The target is an ASCH domain-containing protein: MTADKETNALPPKTCTIDRLVTVSEDVNKVMEGRKTATRRNGRYADVGEIMILKDKKFIVERVYSQSLGQLTDEHARQEGFETVEEYKNKILSFHPGMPWLPKMRVWVHEFSPVSE

The starting binder is a nanobody, with residues numbered sequentially along the chain: EVQLVESGGGVVQPGRSLRLSCAASGFTLSDYTMHWVRQAPGKGLEWIGNIDKGGYKQYNPSLKSLVTISRDDSTNTLYLQMNSLRAEDTAIYYCARPGPPDDPGSPDPFLAYWGKGTLVTVSS

Here is the predicted structure of the unmutated complex.
Amino acid sequence: MTADKETNALPPKTCTIDRLVTVSEDVNKVMEGRKTATRRNGRYADVGEIMILKDKKFIVERVYSQSLGQLTDEHARQEGFETVEEYKNKILSFHPGMPWLPKMRVWVHEFSPVSE
Amino acid sequence: EVQLVESGGGVVQPGRSLRLSCAASGFTLSDYTMHWVRQAPGKGLEWIGNIDKGGYKQYNPSLKSLVTISRDDSTNTLYLQMNSLRAEDTAIYYCARPGPPDDPGSPDPFLAYWGKGTLVTVSS
Repeated sequence: MTADKETNALPPKTCTIDRLVTVSEDVNKVMEGRKTATRRNGRYADVGEIMILKDKKFIVERVYSQSLGQLTDEHARQEGFETVEEYKNKILSFHPGMPWLPKMRVWVHEFSPVSE
Repeated sequence: EVQLVESGGGVVQPGRSLRLSCAASGFTLSDYTMHWVRQAPGKGLEWIGNIDKGGYKQYNPSLKSLVTISRDDSTNTLYLQMNSLRAEDTAIYYCARPGPPDDPGSPDPFLAYWGKGTLVTVSS
């Protein structure tokens, strides 16, 4: 497993943690424990940052890059879907005509609720 | 009003180098992760790589040794440098930009805006 390339190897963040989960459907999934990861075009958060949704706190546990071709059903479940195909179809429904490019890389942010 | 216009394509001999340009208008290039994608005749689309806001670059591993992505913020222009071109590099080359960061259903970079492409023909 690639060690977190932490401070020396990681690129600068391209956005902020308040933009990591914004759409109400996704916020609901996270609040209900059905979504524990979000994939973005760049890094939106560092490990250890706190995401606040409807006054509930979530801590970012992992940040890493992967290609779309490396997605598994487990990754899809972290996004709140049962299968990669379901996740892929949902994504493509927002971007008609957009290709799914297996070699394209994305940044994964995994998070969990903060106890208390 | 987002527009992307590729240029610099043409016929080149195998082994030569070529630099493609993508002129962006209607947005500031360096505010977005920008991508290059190509399509060889009769083939599907192939992702080449991207460059993010901070200049960090990611490449398709099979192309990483052949290409370099860069940009010039003063001219709002994205570049693709290609070296040691081969017949299989014949393709239409596109630049592309993702949708806004708050698009539902991640991931970025789903590519919302595309140029019309520029044809590169590597003739043996």

All structures and outcomes here are computed predictions, and none has been measured.

## Y56F and S106T

What happens when the nanobody takes two conservative changes, Y56F in CDR2 and S106T in CDR3? The pair is predicted to be neutral, so the starting design remains the baseline. F56 keeps the tyrosine's contact with target P11 but loses W107, while residue 106 only grazes the target in either form. New contacts from CDR3 to target R19 and F94 may offset the loss.

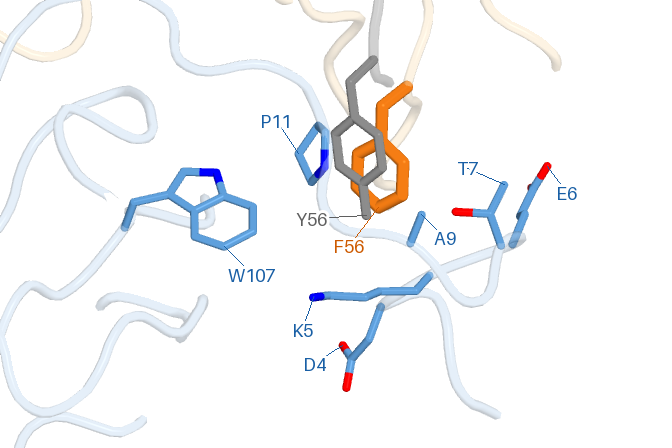
Y56F near target P11 and W107, with the old side chain gray, the new one orange and target residues blue. In every panel, a dashed line is a polar contact in that particular model; the description keeps to bonds found in a majority of the models.

## D108Q

Does removing a CDR3 charge with D108Q matter? It is expected to make little difference, and the baseline stays. The aspartate only brushes target R39, R40 and N41, so there is probably little to lose in this pose. Glutamine rests against R40.

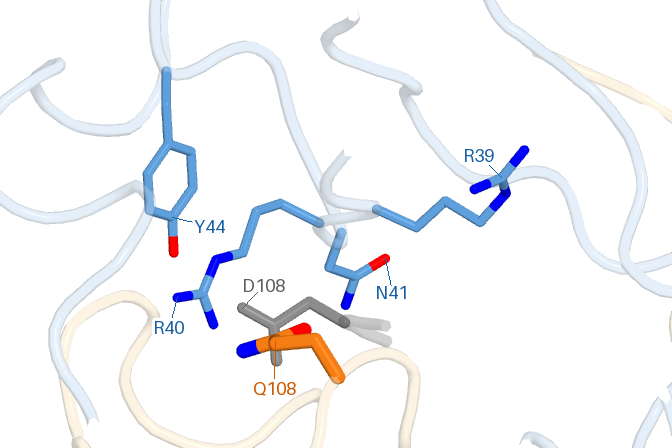
D108Q beside target R39, R40 and N41.

## L111Y

Can CDR3 take an aromatic ring through L111Y? This mutant is predicted to be strongly deleterious and is dropped. L111 lies against target M104, a good match of nonpolar side chains. A bulkier, more polar tyrosine may not fit, but the mutant cannot be placed reliably on the target, so the cause is uncertain.

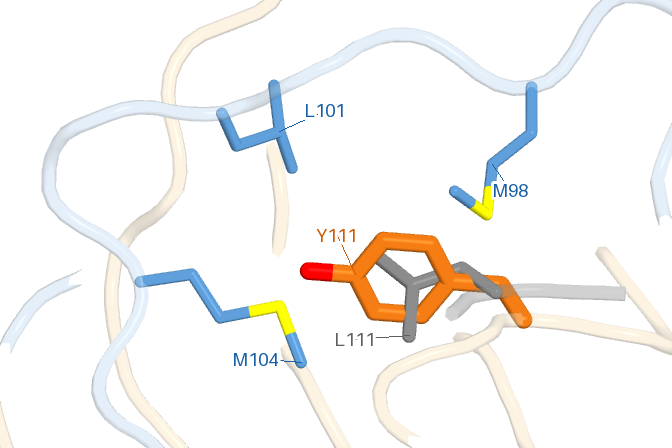
L111Y with target M98, L101 and M104.

## T33R

What does a longer reach from CDR1, T33R, achieve? The predicted effect is neutral, and threonine stays. Where T33 hardly meets target N41, arginine hydrogen-bonds to its side chain and to the backbones of N41 and R105. However, binder D52 loses its contact with target T14, and K53 and Q58 lose hydrogen bonds, so gains and losses may cancel.

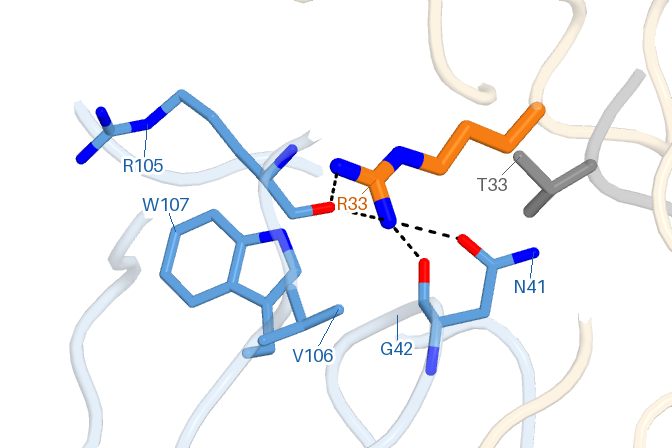
T33R near target N41, G42 and R105.

## P107D

Suppose a CDR3 proline becomes an acid: how does P107D fare? It is expected to help, and becomes the baseline. Proline leans on target R39 and I91, whereas aspartate forms a salt bridge with R40. That charge pairing is a plausible reason, though the pose also shifts: binder P109 reaches target L68, and binder D102 loses its salt bridge to R19.

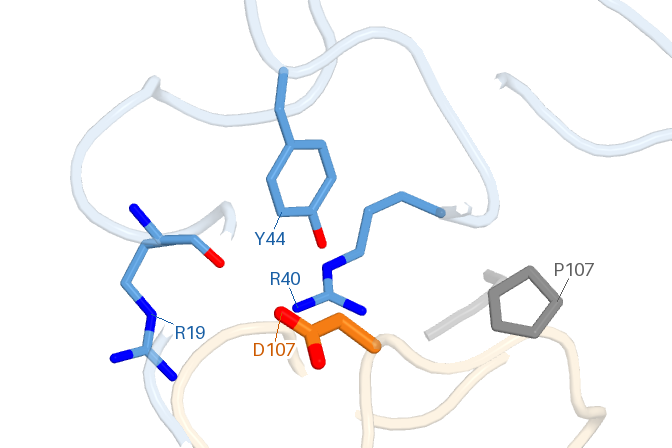
P107D near target R19, R40 and Y44, with the old binder laid onto the new pose.

## D52F and P101Q

What about D52F in CDR2 together with P101Q in CDR3? The prediction is a large benefit, and both changes enter the baseline. D52 only skims target P11, P12 and T14, while phenylalanine settles against P11, T14 and W107, a largely nonpolar surface suited to a ring. Q101 keeps the proline's contact with target C15, adds Y44 and hydrogen-bonds to the T14 backbone. This mutant alone cannot divide the credit.

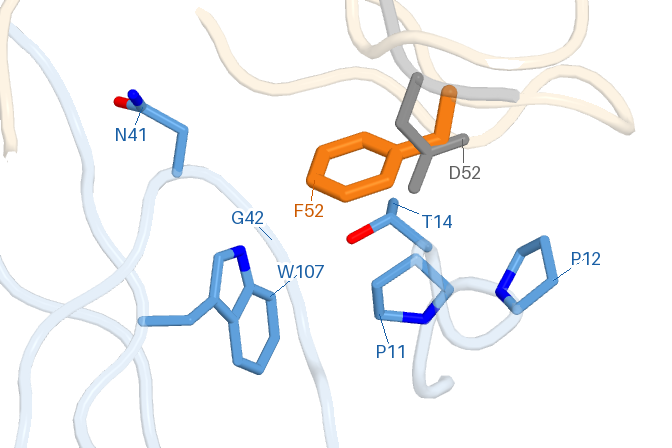
D52F among target P11, T14 and W107.

## D108P and F110R

How does CDR3 respond to D108P with F110R? Together they are expected to hurt, and neither is kept. In the current pose, D108 forms a salt bridge with target R40 and a backbone hydrogen bond to N41. Proline loses both and retains only the I91 contact. R110 stays against target H95 and M98 and adds a hydrogen bond to H95, but brings a charge beside methionine. Either change could be responsible.

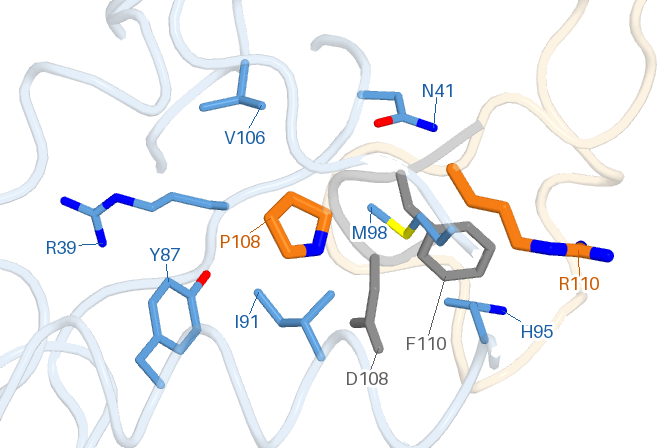
D108P and F110R with target N41, I91, H95 and M98.

## F52N

Would a small polar side chain, F52N, serve in CDR2? It is expected to hurt badly, so F52 stays. Asparagine makes only glancing contact with target P11, P12 and T14, and no longer reaches W107. Binder Y56 also loses target L10 and W107, and Q101 its bond to the T14 backbone. Because this change comes alone, it argues that the ring at 52 supports the whole patch.

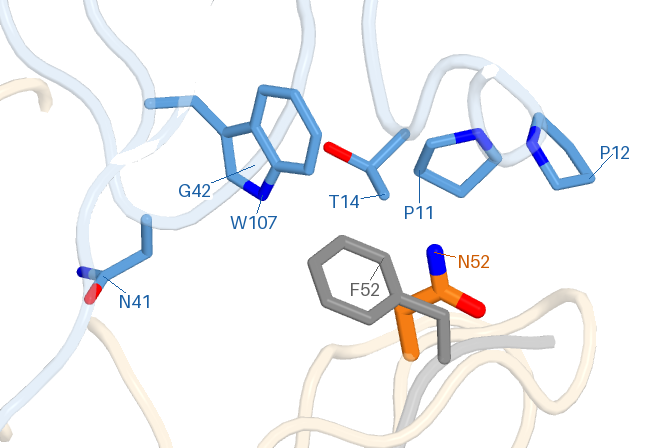
F52N near target P11, P12, T14 and W107.

## Y59G

What if Y59G removes a CDR2 side chain altogether? No appreciable effect is predicted, and the baseline is unchanged. Neither tyrosine nor glycine holds a lasting contact with the target, which probably explains why so drastic a change matters so little.

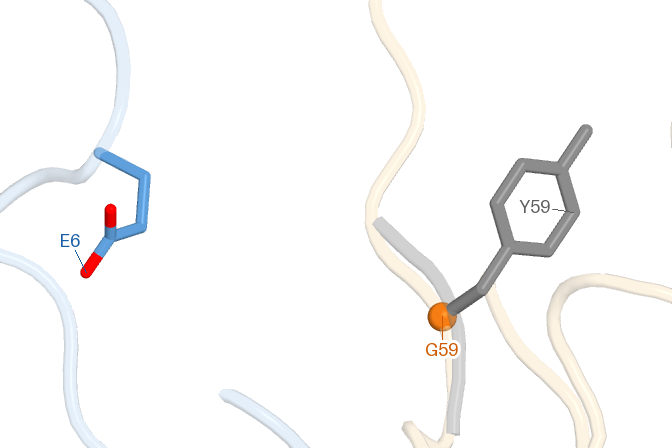
Y59G with target E6.

## F110I

Ring or branched chain: what does F110I do in CDR3? Isoleucine is predicted to be beneficial and joins the baseline. Both residues touch target H95 and M98 and make a backbone hydrogen bond to N41, so their own contacts do not explain the gain. Isoleucine may let the rest of the interface settle, since binder Q58 gains a hydrogen bond to target W107, and binder D107 a backbone bond to R40.

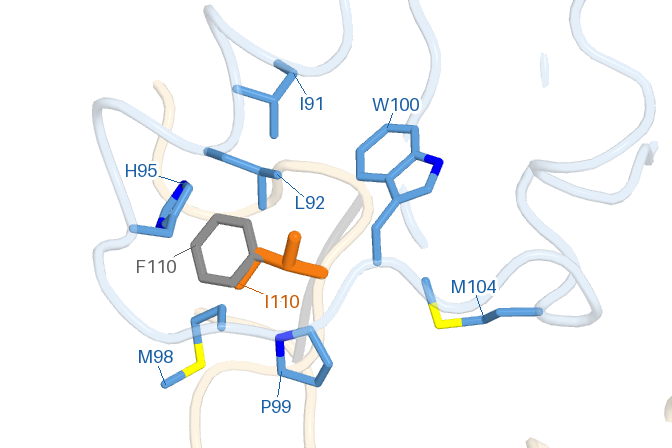
F110I among target H95, M98 and W100.

## T33R and S106T

How do T33R in CDR1 and S106T in CDR3 behave on this baseline? The combination is predicted to be strongly deleterious and is set aside. R33 again replaces faint contacts with bonds to the target backbone at N41 and R105, while residue 106 still only grazes H95. This time binder F52 loses target G42, and Q58 loses target W107. Arginine may disturb the arrangement CDR2 now has, although its effect is not isolated. Both changes appear earlier in neutral mutants, so context seems to matter.

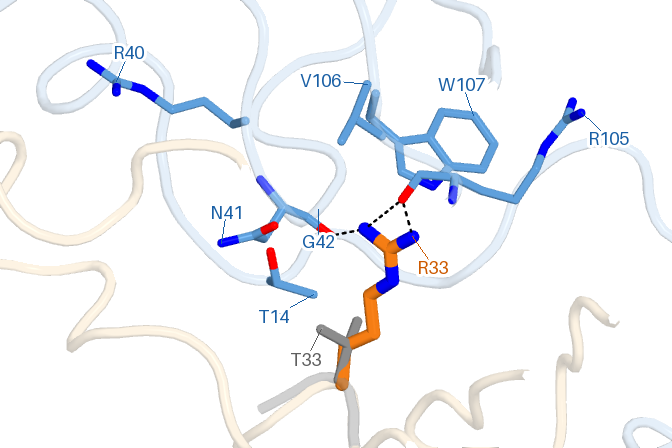
T33R beside target N41, G42, R105 and W107.

## Q58L and P109R

What follows from Q58L in CDR2 and P109R in CDR3? They are expected to hurt a great deal, and the baseline holds. Leucine cannot make the glutamine's hydrogen bonds to target S65 and W107. P109 nestles among target L68, I91 and W100; arginine leaves L68 and W100, gaining a salt bridge with E79 and hydrogen bonds to Y87 and the R39 backbone. It also sits near the like charge of target R40. Repulsion, lost nonpolar contact and the loss at 58 could each contribute.

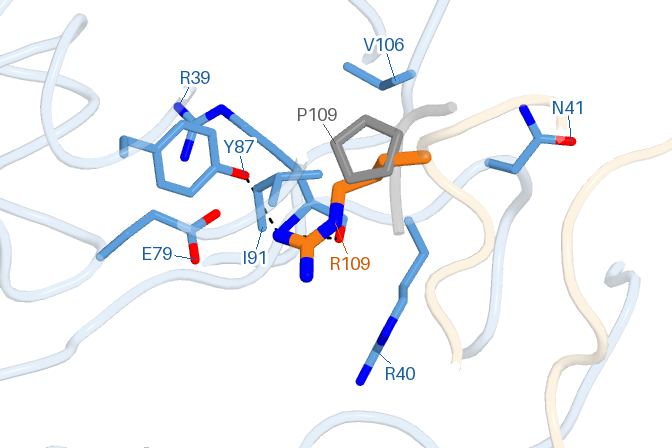
P109R with target R39, R40, E79 and Y87.

## Y56F and P98Y

And if Y56F in CDR2 is paired with P98Y in CDR3? The predicted effect is deleterious, so neither is carried forward. F56 keeps target A9, L10 and P11 but again loses W107, while residue 98 touches target N41 either way. Binder F52 loses G42, and Q58 its hydrogen bond to target W107. The missing hydroxyl or the added bulk at 98 might be the cause.

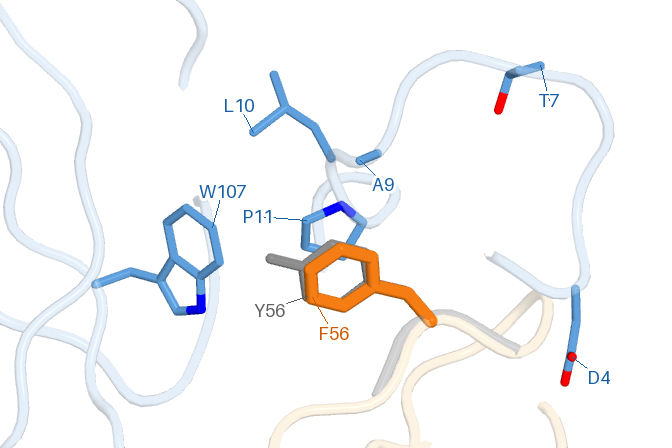
Y56F near target A9, L10, P11 and W107.

## Q101P

What happens when Q101P puts proline back into CDR3? The reversal is predicted to be neutral, and Q101 remains in the baseline. Proline gives up the hydrogen bonds to target T14 but still meets C15 and Y44. Those bonds therefore seem dispensable, which suggests that D52F supplies most of the benefit of the earlier pair.

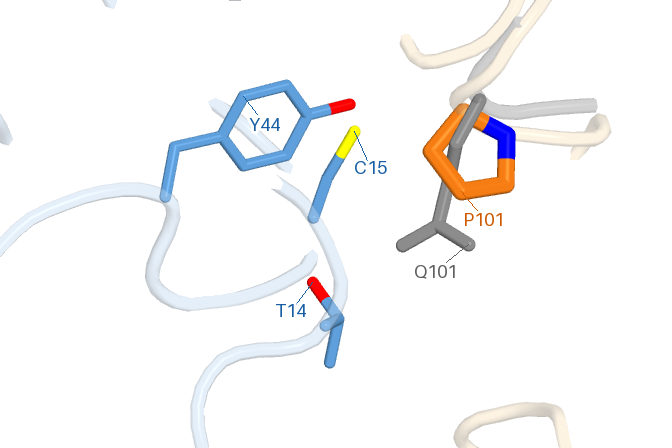
Q101P beside target T14, C15 and Y44.

## F52Y and D108Y

Do tyrosines suit CDR2 and CDR3, as F52Y and D108Y? This pair is expected to hurt and is not kept. Y52 hydrogen-bonds to target W107 but loses T14 and G42, while binder Y56 and Q58 both let go of W107. Y108 reaches target D26 and F94 at the price of the R40 salt bridge and the bonds to N41 and H95. The new contacts apparently fail to repay the old, though neither change is tested alone.

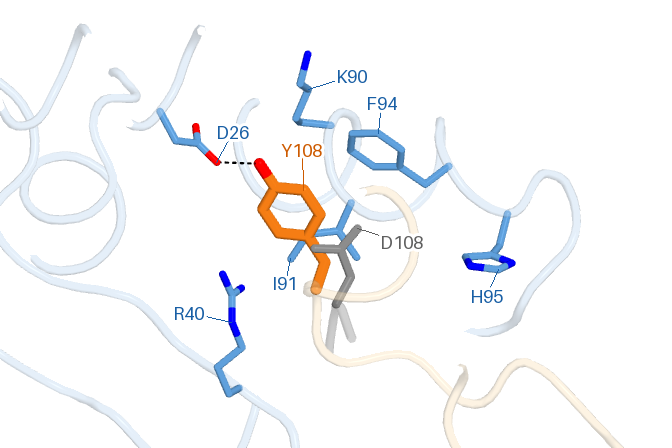
D108Y among target D26, R40, F94 and H95.

## I110T

Threonine is branched like isoleucine, so how does I110T compare in CDR3? It is predicted to be deleterious, and isoleucine stays. The backbone bond to target N41 and the M98 contact survive, but the H95 contact goes. Since the larger phenylalanine also trails isoleucine, this site seems to prefer a nonpolar side chain of medium size.

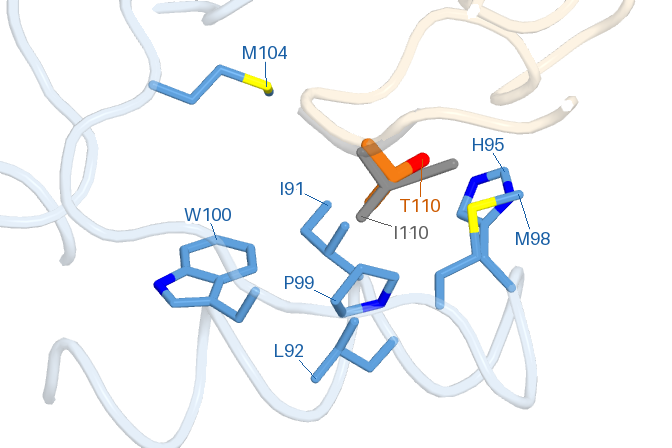
I110T near target H95, M98 and W100.

## Y59R and D107H

What comes of adding a charge in CDR2 with Y59R and removing one in CDR3 with D107H? The mutant is expected to hurt, leaving the baseline as it is. Y59 only brushes target E6, whereas arginine forms a salt bridge with D4. H107 keeps target R40 and Y44 and adds R19, but lacks the aspartate's hydrogen bonds to N41. Binder F52 also loses target G42 and W107. These losses may outweigh the new salt bridge, but cannot be assigned to one change.

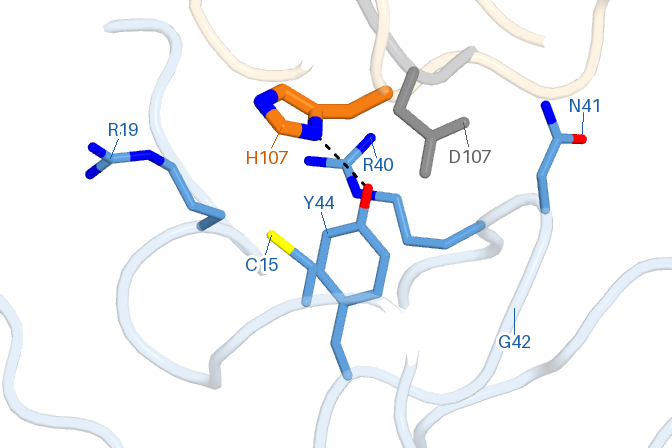
D107H with target R19, R40, N41 and Y44.

## What this target wants

The best design carries D52F, P101Q, P107D and F110I, and is predicted to be far better than the start, with a confidently modelled interface: EVQLVESGGGVVQPGRSLRLSCAASGFTLSDYTMHWVRQAPGKGLEWIGNIFKGGYKQYNPSLKSLVTISRDDSTNTLYLQMNSLRAEDTAIYYCARPGPQDDPGSDDPILAYWGKGTLVTVSS

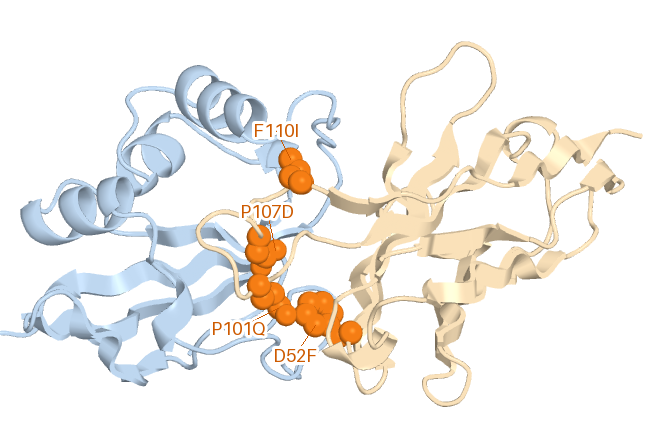
The whole final complex, with the target pale blue, the binder pale orange and side chains that differ from the start as orange spheres.

So what do the predictions favor? In CDR2, they favor phenylalanine at 52, against target P11, T14, G42 and W107, over a small polar residue. Binder Y56 and Q58 complete this patch, and several poorer mutants loosen their hold on target W107.

In CDR3, they favor aspartates at 107 and 108 facing target R40 and N41, although the support for D108 comes only from paired changes after the pose shifts. A nonpolar run follows: P109 against target L68, I91 and W100, a medium-sized I110 against H95 and M98, and L111 against M104. Binder H35 and framework residues V37, L45, W47, N60 and W114 cover the target stretch from P99 to R105, but are untested. Binder positions 59 and 101 look more tolerant.

The predictions argue against tyrosine at 111 and threonine at 110 and, less directly, against arginine at 109, at 110 or, in the final setting, at 33. They favor preserving the nonpolar fit and the bonds around target R40, N41 and W107 over adding polar contacts at their expense.